Fitting a nanobody to a META domain protein

The target is a META domain-containing protein from Flavobacteriaceae, possibly just one domain of it: MKNLKLLFTFLILTSTLISCKCFKGKSSETMINLENTSWQLIKTKDRNYVVNEEKPDGISISFADANFSSSDGCNALGGEYKTEGNTIEFGPTRATMRYCDEEYMRKFGYYVPFHSVEKFEIKNNKLYLYESDGKTLLAEYSKK

The starting binder is a 112-residue nanobody: EVQLVESGGGLVQAGGSLRLSCVASGITYNLPFMAWYRQPPGNERDWVATIAYDTTYYADSVKGRFTVSRDNAKNTLYLQMNSLEPEDTATYYCWDFGRNIWGQGTLVTVSS

Structure prediction before any mutation:
């Protein structure tokens, strides 16, 4: 029991020491930080976003707690994400199981193939998601 | 209650083909949100392909070689793998990402 308490105390102390890494200032490799941001869909590869008056807040993507959350216009989508430089990786992506008919999805459905996304860019309050070539646009968002 | 069982894995020579099946049991409706993942030996699980509604998406490494399809009457997802390479060696998993249910995997080994 004494040794287990000491291990807990050391683990807590080491975690606080690790959290002070930002003060070292050595890294000129500041990652572009998507964490705690939210973006509203402007378009996908295939089409521009069309306002749905039944869902006036539009379609968004949000990044928090190393997770993303979004929508395809009918179902919520989400999973883990990680970034390195201008590279982004979306982990396994969950969906809800709400039914929307084909007519609705043709008009208001917007699926982003998150697993095909490998690059991103933030420019002029817009978020761009690209394939691995850094040129083929999969989705474009504006800052919320 | 819902279970996914993969089958069709095995040993195949480079350049060969395999078809994997993923049979869903314990349900009576379609499988609108399904994916294939693979885990190479000693590595993390990698995305292979997704079917969402009626649209399919593929990882760059498998485009043109692999095809996902679905038979809703049989509650079965398929992965047709052609022109197999040694780098395709992995345990292949199907994932119902609407219900968050994974299969137990089927091993594919591609020999040179």
């Amino acid at each position: 029991m004494k040794n287990l308490k000491l291990l807990f105390t050391f683990l807590i102390l080491t975690s606080t020491l690790i959290s002070c890494k930002c003060f070292k200032g050595k890294s000129s490799e500041t990652m572009i930080n998507l964490e705690n941001t939210s973006w509203q869909l402007i378009k996908t590869k295939d089409r521009n976003y069309v306002v749905n008056e039944e869902k006036p807040d539009g379609i968004s993507i949000s990044f928090a707690d190393a997770n993303f959350s979004s929508s395809d216009g009918c179902n919520a989508l989400g999973g883990e994400y990680k970034t390195e430089g201008n590279t982004i990786e979306f982990g396994p992506t969950r969906a809800t199981m709400r039914y929307c008919d084909e007519e609705y999805m043709r008009k208001f459905g917007y699926y982003v193939p998150f697993h095909s996304v490998e690059k991103f860019e933030i420019k002029n309050n817009k978020l761009y998601l690209y394939e691995s070539d850094g040129k083929t646009l999969l989705a474009e968002y504006s800052k919320k | 209650e819902v279970q996914l069982v993969e089958s069709g894995g095995g040993l195949v020579q480079a350049g060969g083909s395999l078809r994997l099946s993923c049979v869903a049991s314990g349900i009576t409706y379609n499988l609108p949100f399904m994916a294939w993942y693979r885990q190479p030996p000693g590595n993390e699980r990698d995305w292979v392909a997704t079917i969402a509604y009626d649209t399919t998406y593929y990882a760059d490494s498998v485009k043109g070689r692999f095809t996902v399809s679905r038979d809703n009457a049989k509650n079965t997802l398929y992965l047709q793998m052609n022109s197999l390479e040694p780098e395709d060696t992995a345990t292949y998993y199907c994932w119902d990402f609407g219900r968050n249910i994974w299969g137990q995997g089927t091993l594919v080994t591609v020999s040179s």

The site is mostly loops, including the target's P92 to M97 stretch and Y111, with M105 and H115 on helices. The nanobody, numbered sequentially rather than by an antibody scheme, meets it with all three CDR loops and some framework. Every structure and binding effect here is computed, not measured, and may be mistaken.

Problem: What is the verdict on Y to M at binder position 57?

Solution: Detrimental, the prediction says. Y57, in CDR2, lies against the target's Y111 and P113, and with methionine no reliable pose emerges. A flexible chain may be a poor replacement for a flat ring.

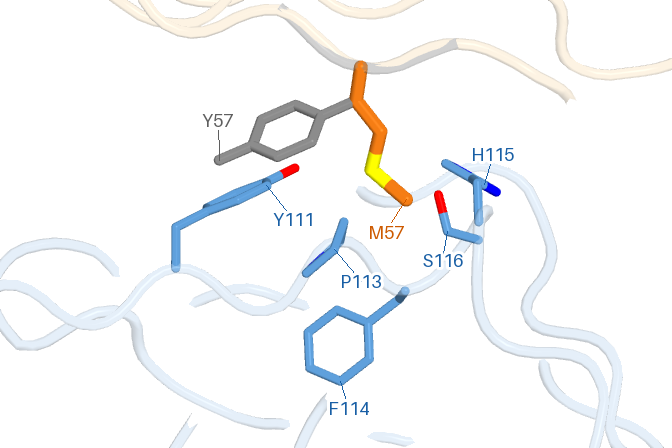
Y to M at 57 near target Y111 and P113, with the old side chain gray, the new one orange and the target blue. Only one of the repeated predictions is pictured each time, with dashes for its possible hydrogen bonds; the text follows the consensus of the predictions, so the two can differ.

Problem: Were the binder to carry F to W at position 97, how would it fare?

Solution: Likely worse than the starting design. F97, in CDR3, rests on target T93, R94 and A95, and hydrogen bonds to A95 backbone to backbone. The variant cannot be placed confidently, perhaps because the double ring crowds that pairing.

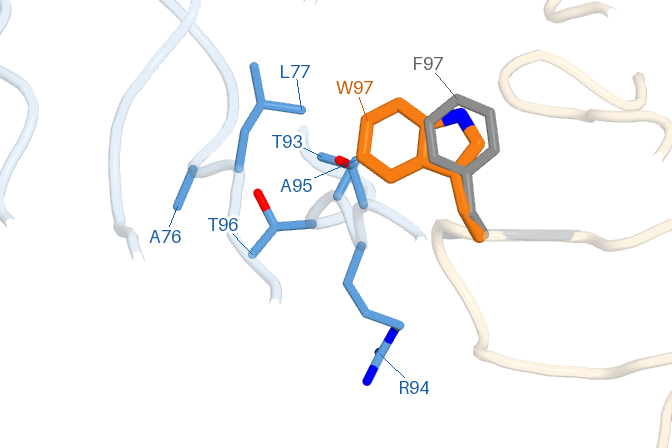
F to W at 97, overlaid beside target T93, R94 and A95.

Problem: How would binding shift with Y to K at position 29, T to I at 50 and N to R at 100?

Solution: It is predicted to weaken. The binder's Y29 has no steady contact, T50 grazes target Y111 and H115, and N100 leans on target R94. Arginine might repel R94, but the pose is uncertain and no single substitution can be blamed.

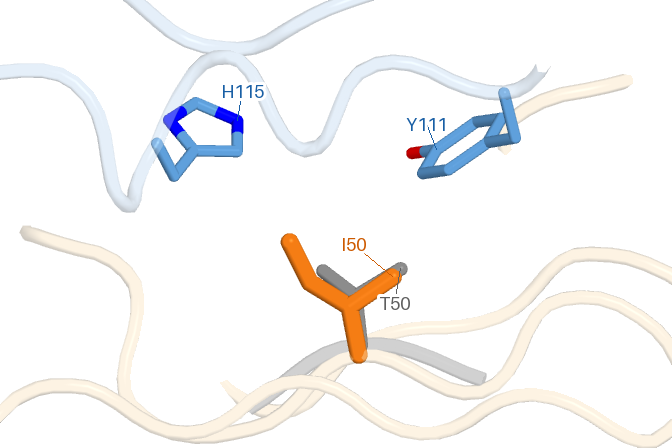
T to I at 50, overlaid near target Y111 and H115.

Problem: True or false: with P to F at position 32, F to H at 33 and F to R at 97, predicted binding falls.

Solution: True. In CDR1, P32 touches target M97, while F33 covers target N75, A95 and M97. Replacing both phenylalanines with polar residues plausibly costs hydrophobic packing, though the design yields no dependable pose to check.

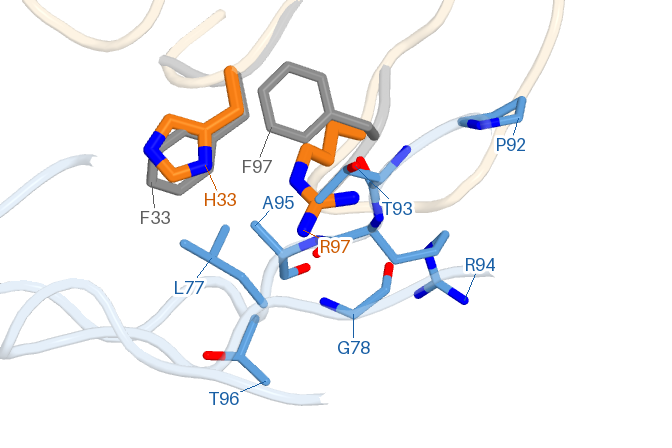
F to R at 97 and F to H at 33, overlaid along target P92 to T96.

Problem: Is T to M at position 50 likely to gain or lose affinity?

Solution: It is expected to lose affinity. The threonine only brushes target Y111 and H115, yet methionine leaves the docking unresolved. Those faint contacts explain little, though room may be tight.

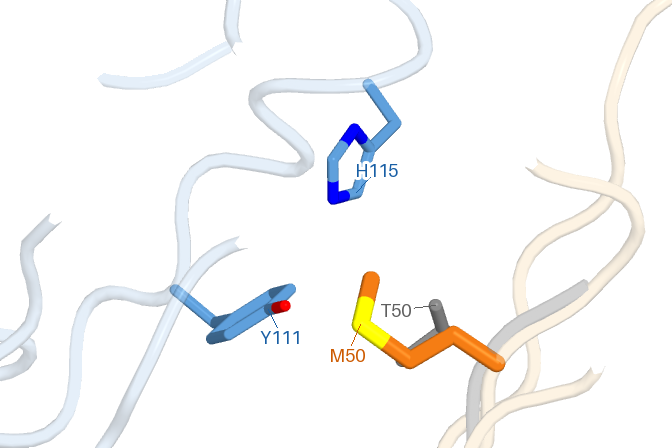
T to M at 50, overlaid near target Y111 and H115.

Problem: Does W to L at position 95 weaken or strengthen the grip?

Solution: It weakens the modelled grip. W95, in CDR3, spreads across target P92, T93 and R94. Leucine gives no trustworthy pose and probably cannot cover the same surface.

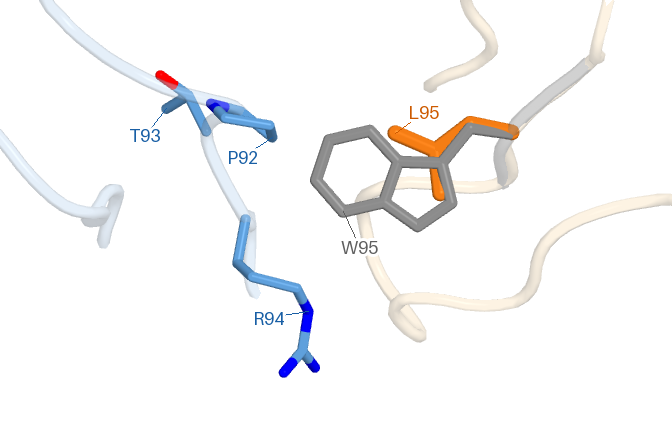
W to L at 95, overlaid against target P92, T93 and R94.

Problem: What is the verdict on Y to V at position 57?

Solution: Predicted to be detrimental. As with methionine, losing the ring that meets target Y111 and P113 leaves the placement uncertain. Hydrophobicity alone seems insufficient here.

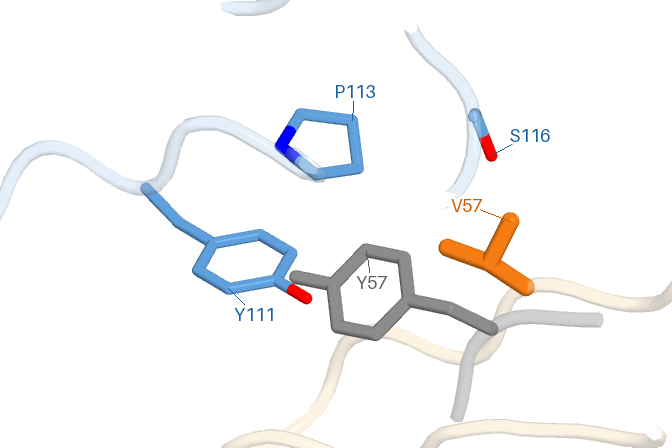
Y to V at 57, with target Y111, P113 and S116.

Problem: How would the binder fare with T to D at position 50, Y to V at 57 and F to I at 97?

Solution: Likely worse than the best design so far, with no convincing pose. Rings facing target Y111 and A95 disappear, and a charge arrives near target H115. The valine is unfavorable alone, so we learn little about the other two.

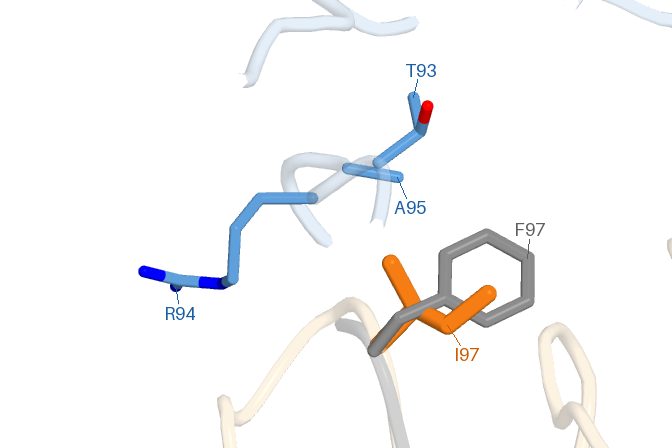
F to I at 97, overlaid beside target T93, R94 and A95.

Problem: How would binding shift with Y to V at position 29, W to S at 95 and G to P at 98?

Solution: It would probably weaken, and the computed pose is unreliable. Serine gives up the tryptophan's broad contact with target P92 to R94, while proline could strain CDR3 where G98 skims target A95 and M97. Their effects cannot be separated.

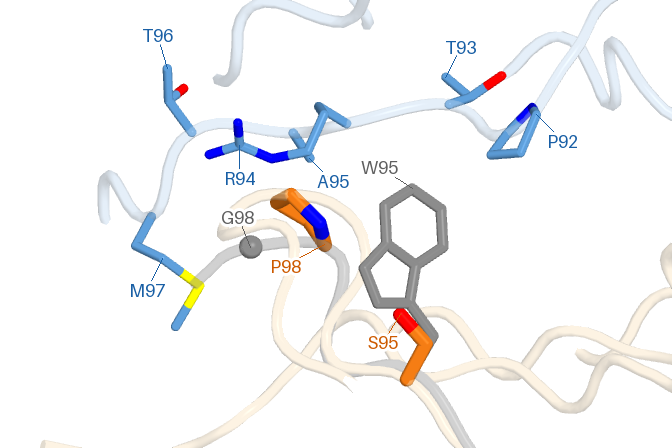
G to P at 98 and W to S at 95, overlaid along target P92 to M97.

Problem: True or false: with Y to F at position 53, F to Y at 97 and N to L at 100, predicted binding falls.

Solution: False; it is about the same, but in a different pose. The binder's Y53, in CDR2, hydrogen bonds to target D72 and N75, whereas F53 lacks the hydroxyl and sits against D46, R47 and R106. Binder residue 97 moves to target Y111, and residue 100 trades R94 for A95 and M97. New packing may offset the lost bonds. The starting design remains the best so far.

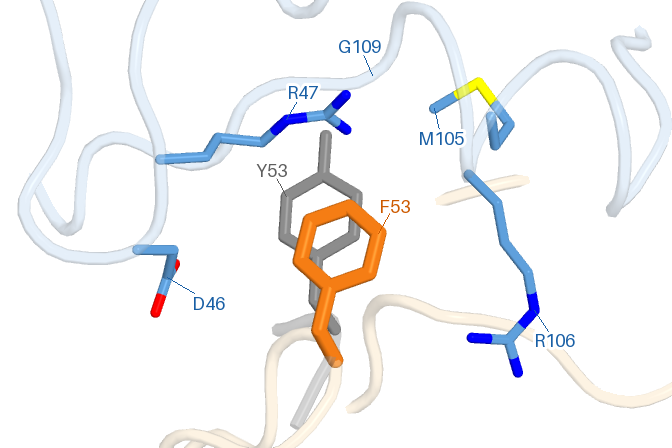
Y to F at 53 near target D46, R47 and R106, with the old binder laid onto the new pose.

Problem: Is G to F at position 98 likely to gain or lose affinity?

Solution: A loss is predicted. The glycine makes only glancing contact with target A95 and M97, and the variant finds no clear placement. The loop may need glycine's small size or backbone freedom.

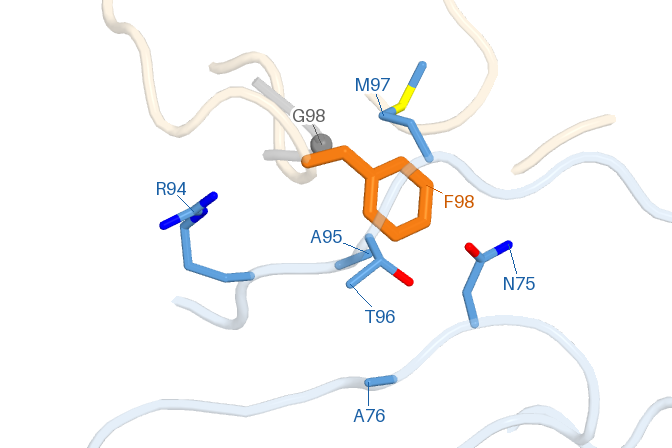
G to F at 98, overlaid near target A95 and M97.

Problem: Do Y to F at position 29, P to N at 32 and Y to F at 53 weaken or strengthen the grip?

Solution: Together they weaken it in the model, leaving the pose in doubt. A polar residue replaces the proline beside target M97, and the hydroxyl facing target D72 and N75 goes. F53 also appears in the design that holds level, so it is not clearly responsible.

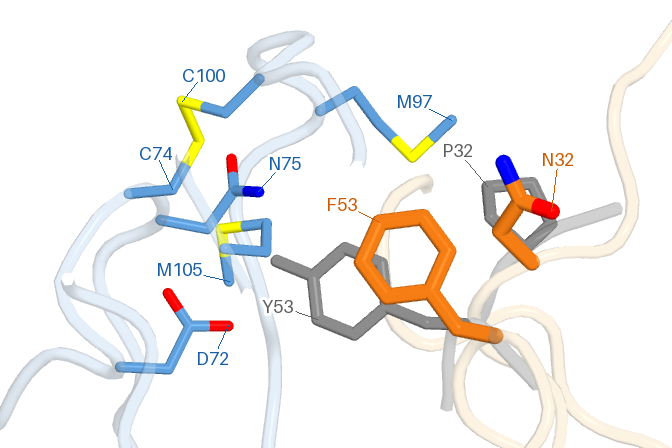
Y to F at 53 and P to N at 32, overlaid near target D72, N75 and M97.

Problem: What is the verdict on Y to K at position 53, Y to L at 58 and N to D at 100?

Solution: Computed to be detrimental. The binder's Y58 hardly reaches target S116. Lysine might suit target D72, and aspartate target R94, but no credible pose shows either pair. Losing Y53's ring against target M105 is one possible cost.

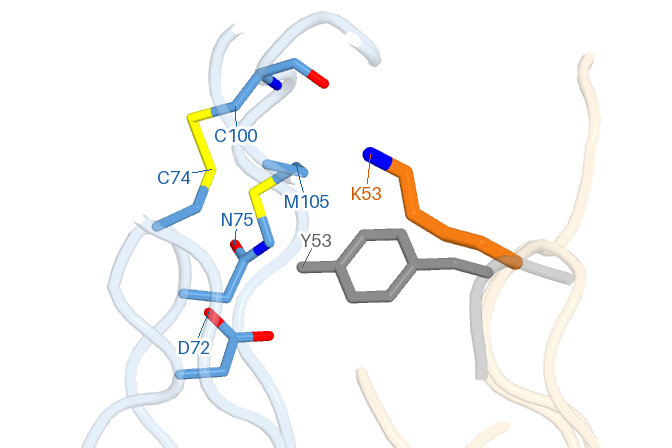
Y to K at 53, overlaid near target D72, N75 and M105.

Problem: How would the binder fare with P to L at position 32, A to F at 52 and F to Y at 97?

Solution: Far better, by prediction, and this becomes the best design so far. In CDR2, A52 touches only target Y111, while F52 reaches D72, M105, Y110 and Y111, suggesting that the ring fills spare room. L32 meets target Y99 instead of M97. Y97 keeps the backbone bond to target A95 and the packing on T93.

The pose shifts too. The binder's T50 gains a hydrogen bond to target Y111, F33 swaps target N75 and M97 for Y111, and Y37 leaves target P92. The credit belongs to the three substitutions together.

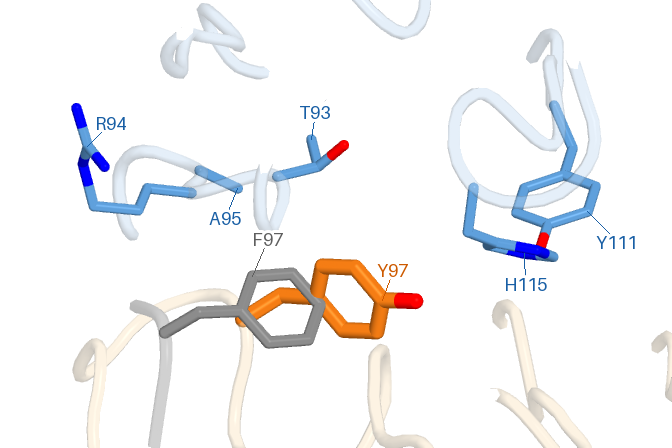
F to Y at 97, with target T93, R94, A95 and Y111.

Problem: How would binding shift if this new design took on D to G at position 54?

Solution: It would probably strengthen, so the substitution stays. D54, in CDR2, forms a salt bridge with target R106 but also presses against the like-charged E102. Glycine loses the bridge and scarcely contacts E102, while the binder's Y53 leaves E102 and gains a hydrogen bond to target N75. Relieving the repulsion, or freeing the loop, apparently outweighs the lost bridge.

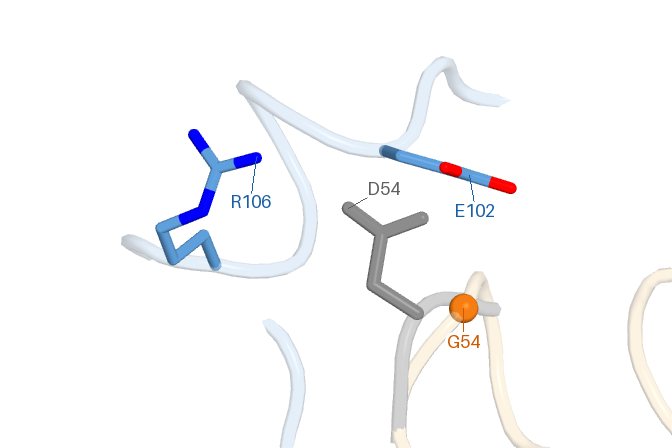
D to G at 54, with target E102 and R106.

This last design is the best overall, carrying L32, F52, G54 and Y97. It is predicted to bind far better than the start, with moderate confidence in the interface.

Its sequence is: EVQLVESGGGLVQAGGSLRLSCVASGITYNLLFMAWYRQPPGNERDWVATIFYGTTYYADSVKGRFTVSRDNAKNTLYLQMNSLEPEDTATYYCWDYGRNIWGQGTLVTVSS

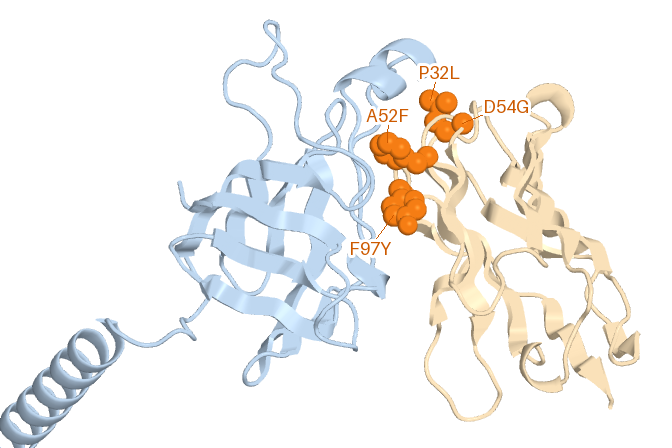
The final complex, target pale blue and binder pale orange, with changed side chains as orange spheres.

So what does this target want? The predictions favor aromatic coverage of two patches. Along target P92 to A95, they favor tryptophan at binder position 95 and a single ring at 97, with its backbone paired to A95. Around target M105 and Y111, they favor F33, F52, Y53 and Y57, with the small T50 hydrogen bonding to Y111. Binder L32 on target Y99 and framework W47 on target H115 extend the interface.

The predictions also favor glycine at binder positions 54 and 98. They argue against an acid beside target E102, tryptophan at 97, methionine at 50, a bulky ring at 98, and trading the rings at 57 or 95 for aliphatic side chains.